# Edits to a minibinder against archaeal translation initiation factor 1A

The starting design was an 88-residue helical minibinder that lay with its second and third helices against archaeal translation initiation factor 1A 1.

Target sequence: MTLADLKKPTSRATPSTEETFTRVRTPRRENNEILATVESLLGANRLRLRCMDGVVRMGRIPGSMKKKTWIREGDVVIVVPWEFQNEKADVIWKYTRPQVDWLERKGYLKG

Starting binder sequence: QIRFLRYLRRLVKRFMRYIRRYLYYSREARRFLRYLEWLVDDIDELIREIEGGNNLDEEAQREAIRDFVRDFEVIAREYYEYLRRRYQ

Predicted structure:
């Protein structure tokens, strides 16, 4: 996941790989992945998402992800829009706070 | 609203059984089943929230139910259109 998106800035990976920015996953276009911010929690595993492509989508939290990940308003996530319902998307990744800071500094969250 | 959610869940599961008869045809049929499985999970979660006395108010419950109905309708319609194009 991080291989294709972060190959260029590898210099950050060298000294502190476990805690560093070289593992900040970015969305992969070949998989239709989009960055989004969680605008609100709607209950029943539903989220309102403000996606970086300008579309507001209803997000779904998969059960497997819900068991190990706690998503809150303001979190930044990677989502995949449904093939036949563009206003729906599945959440596939949630960033930690330091990773969001990195994304902001690098300009990924300008929308 | 729990009564309707249980009814909707039954309809979704019945449609899933119908699709399984054609699962061998394509990856897209399996994709539709996956979306329907996720819908059932979400319906079950709302049922649990309501039964557990969750603070999700009645308006929000109705909105979630409308979303579930819409999702089911879209999935079913897209699957039916997929079959028509592929096999006719």
């Amino acid at each position: 996941m991080t291989l294709a998106d972060l190959k260029k800035p590898t210099s950050r990976a060298t000294p502190s790989t476990e805690e560093t920015f070289t593992r900040v996953r970015t969305p992969r276009r070949e998989n239709n992945e989009i960055l989004a911010t969680v605008e609100s929690l709607l209950g029943a595993n539903r989220l309102r998402l403000r996606c970086m492509d300008g579309v507001v989508r209803m997000g779904r939290i998969p059960g497997s992800m819900k068991k190990k990940t706690w998503i809150r308003e303001g979190d930044v996530v990677i989502v995949v829009p449904w093939e036949f319902q563009n206003e729906k998307a599945d959440v596939i990744w949630k960033y930690t706070r330091p990773q969001v800071d990195w994304l902001e500094r690098k300009g990924y969250l300008k929308g | 609203q729990i009564r309707f959610l249980r009814y909707l869940r039954r309809l979704v599961k019945r449609f899933m059984r119908y699709i399984r008869r054609y699962l061998y045809y394509s990856r897209e049929a399996r994709r539709f089943l996956r979306y329907l499985e996720w819908l059932v999970d979400d319906i079950d979660e709302l049922i649990r929230e309501i039964e557990g006395g969750n603070n999700l108010d009645e308006e929000a419950q109705r909105e979630a139910i409308r979303d579930f109905v819409r999702d089911f309708e879209v999935i079913a319609r897209e699957y039916y259109e997929y079959l028509r194009r592929r096999y006719q």

Binder F32, Y35, V74, I75 and E78 gathered around the target loop carrying W82 and F84. Binder W38 and D42 met target R60, while binder E45, L46 and E49 lay against target A44. Acidic binder residues D42, E45, D67 and D71 formed salt bridges with target R60, K66, R46 and K88, respectively.

All structures and outcomes here were computed, and none was measured in a laboratory. Each trial was compared with the template, the best design up to that point.

## Trial 1: D71E

D71E was expected to hurt binding. On helix 3, the aspartate had hydrogen-bonded to target Q85 and formed a salt bridge with target K88. The longer glutamate kept that bridge and reached target R60 and W82, but gave up Q85, and the backbone of binder W38 lost its hydrogen bond to R60. The extra reach may have disturbed the arrangement around R60, so D71 stayed.

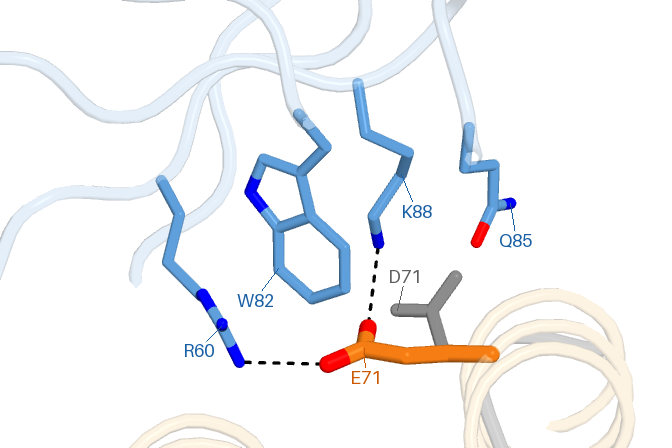
Binder edit D71E near target R60, W82, Q85 and K88, with the old side chain in gray, the new one in orange and target residues in blue. In every panel, a dashed line is a polar contact in that particular model; the text follows the consensus of the predictions, so the two can differ.

## Trial 2: V74I

Predicted binding was essentially unchanged by V74I. Valine on helix 3 had rested against target F84 and Q85, whereas isoleucine kept only F84. Either branched hydrophobic side chain appeared to suit the aromatic ring, and the template retained valine.

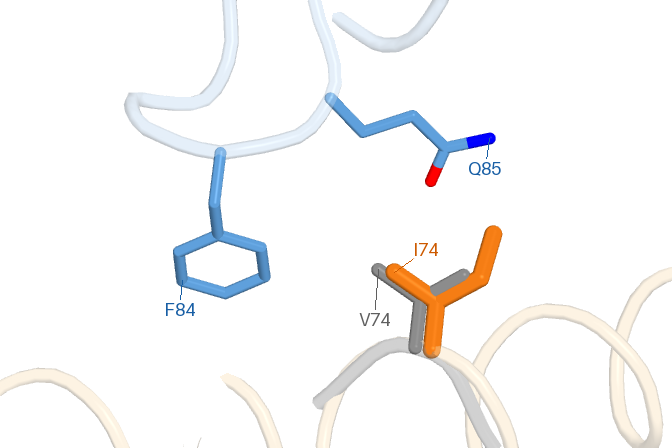
Binder edit V74I beside target F84 and Q85.

## Trial 3: L56P

L56P was predicted to be harmless but brought no gain. Leucine, in the loop between helices 2 and 3, had touched target G43, and proline made no lasting contact. That peripheral contact seemed dispensable. The edit was not adopted.

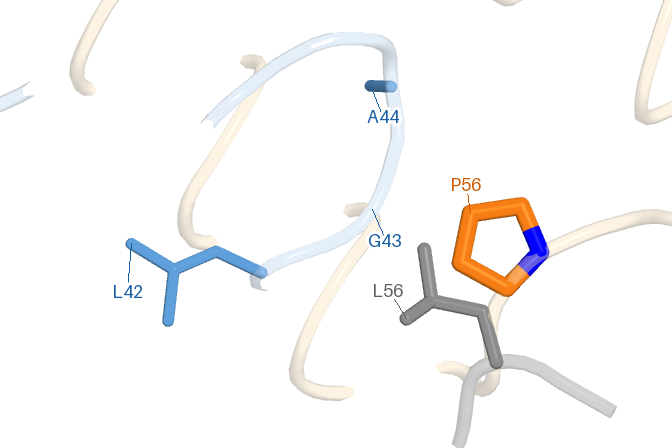
Binder edit L56P near target L42, G43 and A44.

## Trial 4: E49D

E49D scored above the template and was carried forward. Glutamate on helix 2 had hydrogen-bonded to the backbone of target A44, while the shorter aspartate had no steady partner. Elsewhere, binder W38, D42 and D67 gained packing against target P62, N45 and R46, respectively. Binder R31 stopped packing on target E83, and W38 lost its backbone hydrogen bond to target R60. The local change did not explain the gain, which may have come from these wider adjustments.

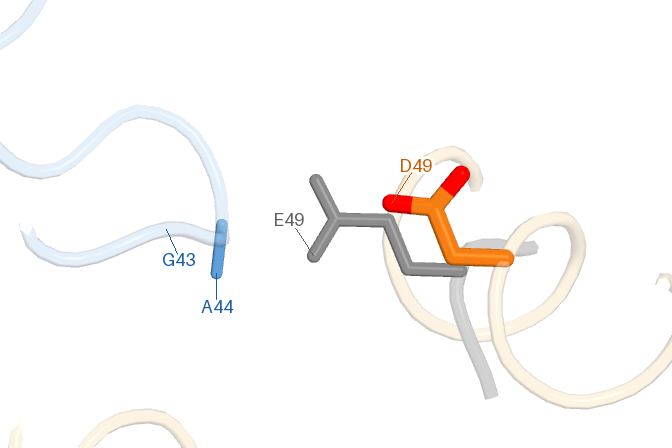
Binder edit E49D near target G43 and A44.

## Trial 5: E63D

With E63D, predicted binding was reduced, and the edit was dropped. Both acids at this helix 3 position only grazed target R46, so the direct contact offered little explanation. Further away, binder D42 lost its hydrogen bond and packing with target N45, and binder W38 left target P62. New contacts, including a hydrogen bond from binder E45 to N45, apparently did not compensate.

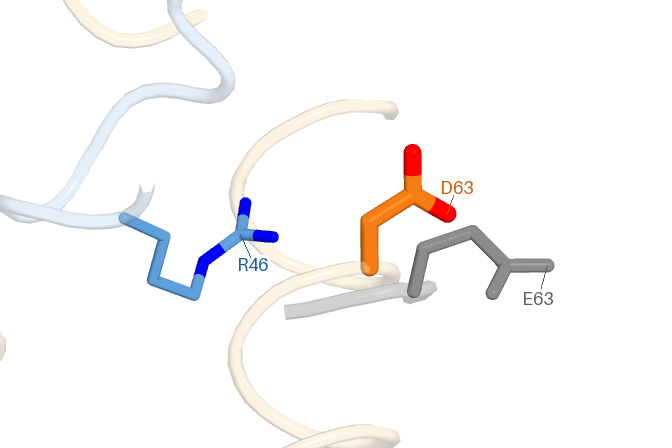
Binder edit E63D near target R46.

## Trial 6: E78L

E78L was predicted to be very harmful and was rejected. Glutamate on helix 3 had packed against target F84, but the leucine variant could not be placed on the target with confidence. Leucine would ordinarily suit an aromatic neighbor, so the contacts did not account for this. The charge may have mattered for the binder's own helices or for its orientation.

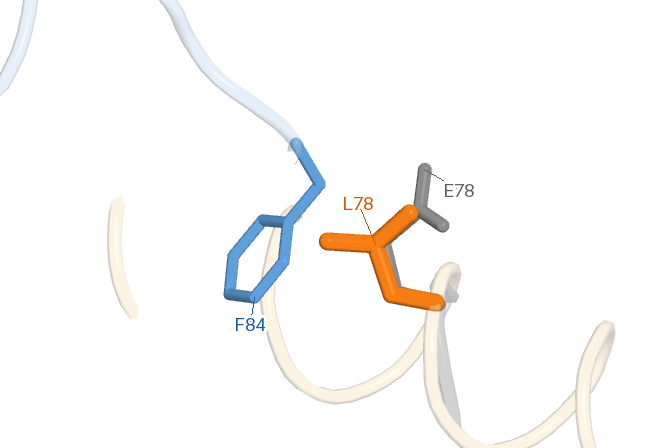
Binder edit E78L, laid onto the template's pose, beside target F84.

## Trial 7: F32H+D42N+A64R

F32H+D42N+A64R scored far below the template, which was kept. Binder F32 had brushed target F84, binder D42 had engaged target N45 and formed salt bridges with R60 and K66, and binder A64 had sat against target R46. The variant had no reliable modelled placement. Removing an acid and adding an arginine could both be unfavorable against this basic surface, but no single edit could be blamed.

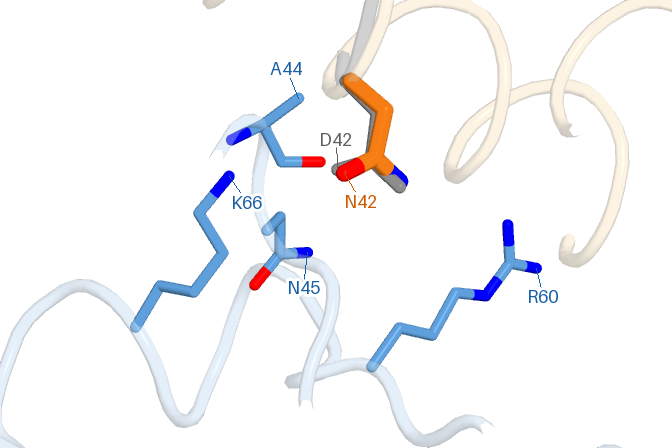
Binder edit D42N, laid onto the template's pose, among target A44, N45, R60 and K66.

## Trial 8: A64V

A64V was expected to help and joined E49D in the template. Alanine on helix 3 had touched target R46, and valine reached target L42 as well. A slightly larger nonpolar group plausibly filled space beside the leucine and the arginine's hydrocarbon stem. Binder D42 also gained a salt bridge with R46, although binder R31 lost its bridge to target E83 and binder Y35 slipped off target F84.

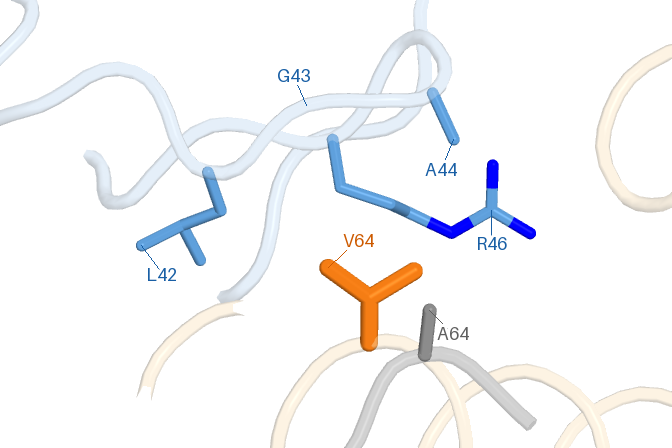
Binder edit A64V near target L42, G43, A44 and R46.

## Trial 9: W38I+D42A+D49E

Predicted binding was improved by W38I+D42A+D49E, and all three helix 2 edits were carried forward, undoing the earlier E49D. Tryptophan had covered target R60, P62 and G63, while isoleucine packed on R60, P62 and D90. Alanine gave up the aspartate's bonds to target N45 and R46 and only skimmed the surface. The restored glutamate again hydrogen-bonded to the backbone of target A44.

Binder R31 and Y35 recovered their contacts with target E83 and F84, and binder D41 gained a hydrogen bond to the backbone of target G63. Smaller side chains at binder positions 38 and 42 may have let the helix settle better, but the individual contributions were not separated.

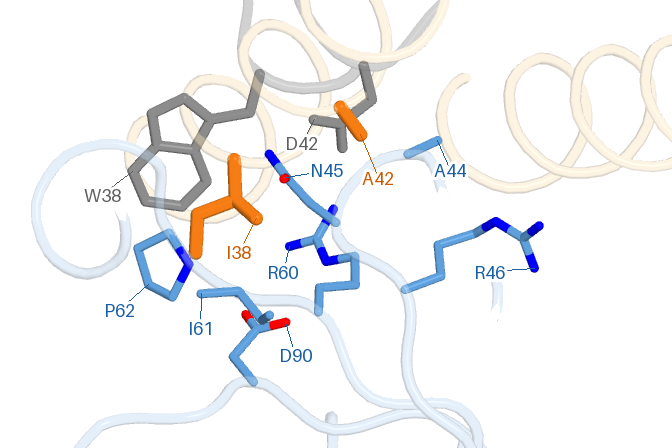
Binder edits W38I and D42A among target A44, N45, R46, R60, I61, P62 and D90.

## Trial 10: F68D

F68D was expected to hurt considerably and was discarded. Phenylalanine on helix 3 had made only glancing contact with target A44 and R46, and aspartate made none that persisted. So small an interface change hardly explained the result. The ring may have supported packing between the binder's helices, a role for which a charged side chain is poorly suited.

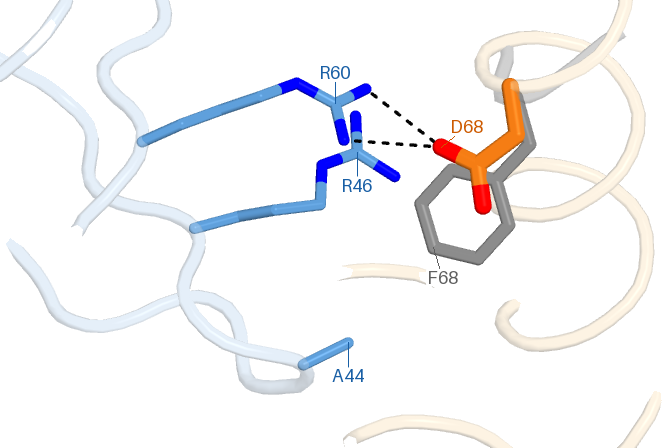
Binder edit F68D near target A44, R46 and R60.

## Trial 11: L56I+A60N+V64L

L56I+A60N+V64L scored well below the template, by a large margin, and was not kept. Binder position 56 grazed target L42 before and after, while the new asparagine at binder position 60 packed against it. Leucine at binder position 64 extended beyond target R46 to L42 and M58. The binder shifted: its I38 left target P62 and D90 for W82, and its Y35 lost a backbone hydrogen bond to target R60. Added bulk may have displaced it, though this trial could not single out an edit.

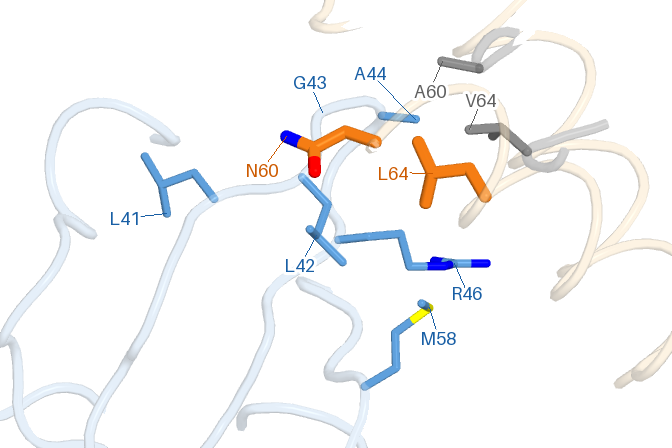
Binder edits V64L and A60N near target L41, L42, G43, A44, R46 and M58.

## Trial 12: L46V

L46V was predicted to be harmful, so leucine remained. On helix 2, valine packed against target A44, which leucine had only brushed. However, binder E49 lost its hydrogen bond to the A44 backbone, and binder V64 lost contact with target R46. The closer local fit seemed to come at the expense of its neighbors.

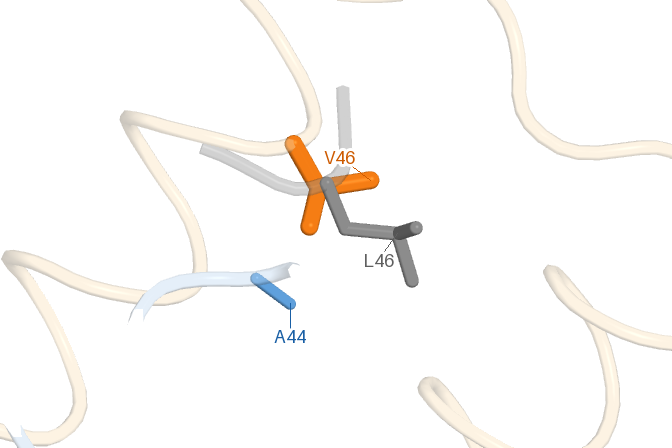
Binder edit L46V beside target A44.

## Trial 13: R31K+V64L+Y82W

Predicted binding was sharply reduced by R31K+V64L+Y82W, and the template stood. Lysine preserved the arginine's salt bridge with target E83 and added packing on F84. Neither aromatic residue at binder position 82 held a target contact. Leucine at binder position 64 spread from target R46 onto L42 and G43. Binder I38 and Y35 lost the same contacts as in trial 11, casting suspicion on the shared V64L.

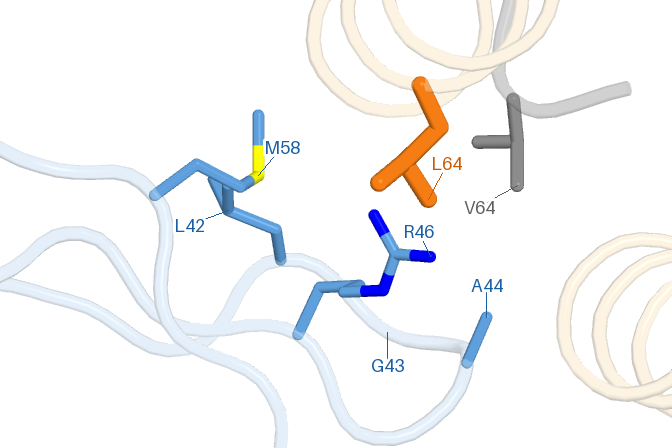
Binder edit V64L near target L42, G43, A44, R46 and M58.

## Trial 14: E45D+L56M+V74E

E45D+L56M+V74E scored below the template and was set aside. Aspartate at binder position 45 kept the contact with target N45 and the salt bridge with K66, but no longer packed on A44. Methionine, like leucine, scarcely reached target L42. Glutamate at binder position 74 lost the valine's packing on target F84. Either loss of packing could have contributed.

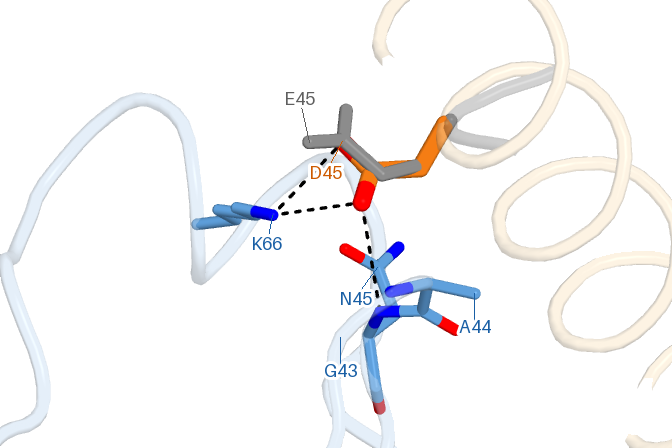
Binder edit E45D near target G43, A44, N45 and K66.

## Trial 15: Y35S

Y35S was predicted to do substantial harm and was rejected. Tyrosine on helix 2 had packed against target W82 and F84, with its backbone hydrogen-bonded to target R60. Serine held none of these contacts, and binder I75 also came away from F84. The large ring probably held together a hydrophobic cluster that a small polar residue could not sustain.

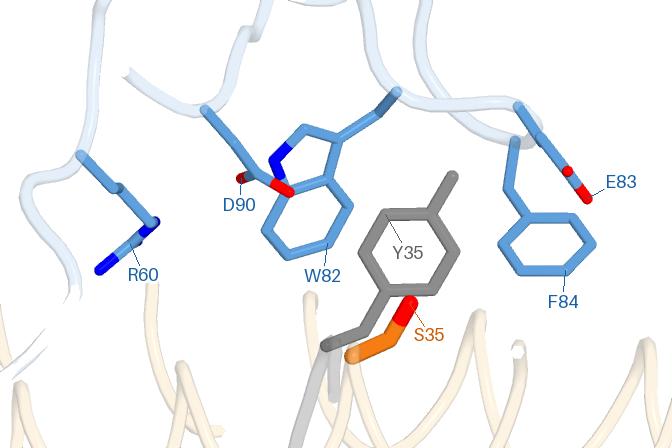
Binder edit Y35S near target R60, W82, E83, F84 and D90.

## Trial 16: V64L

V64L alone scored far below the template, so valine was retained. Leucine touched target L42, G43 and M58 in addition to R46. Once again, binder I38 traded target P62 and D90 for W82, and binder Y35 lost its backbone hydrogen bond to target R60. This edit was therefore sufficient to produce the pattern of trials 11 and 13. Leucine appeared too large here, gaining local contacts while unseating helix 2.

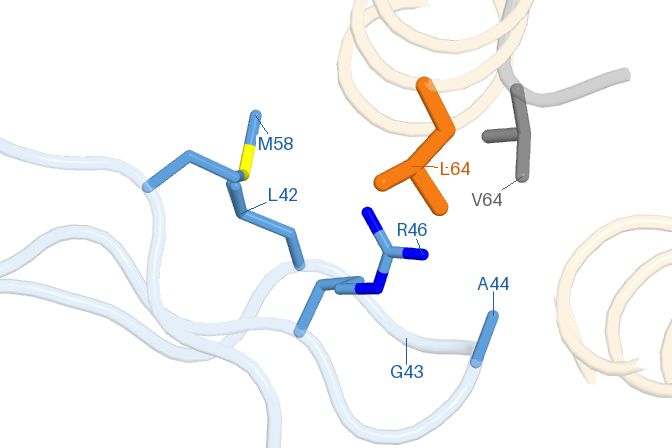
Binder edit V64L near target L42, G43, A44, R46 and M58.

## The final design and what the target favors

The best design came from trial 9 and differed from the start by W38I+D42A+A64V. It scored far above the starting design, with a confidently predicted interface.

Final binder sequence: QIRFLRYLRRLVKRFMRYIRRYLYYSREARRFLRYLEILVDAIDELIREIEGGNNLDEEAQREVIRDFVRDFEVIAREYYEYLRRRYQ

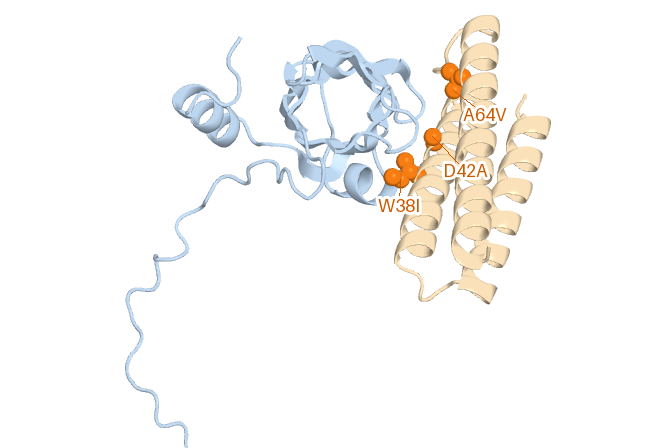
The whole final complex, with the target in pale blue, the binder in pale orange and side chains that differ from the start as orange spheres.

The predictions favored a hydrophobic cluster around target W82 and F84, built from aromatic Y35 and branched V74 and I75 on the binder, with isoleucine also tolerated at position 74. Against target R46, binder position 64 did best with valine, which scored above both alanine and leucine. Binder I38, lying on target R60, P62 and D90, and a small A42 were favored as part of a combined change.

Polar contacts completed the modelled interface. Binder R31 paired with target E83, binder E45 with target K66, and binder D67 and D71 with target K88, with aspartate preferred to glutamate at position 71. Binder D41 and E49 hydrogen-bonded to the target backbone at G63 and A44, although the evidence for glutamate at position 49 was mixed.

The predictions argued against leucine at binder positions 64 and 78, serine in place of Y35, aspartate in place of F68, and shortening L46 or E63. Extra contacts at one position were a poor guide, and the favored design was one that kept both helices seated together on the target.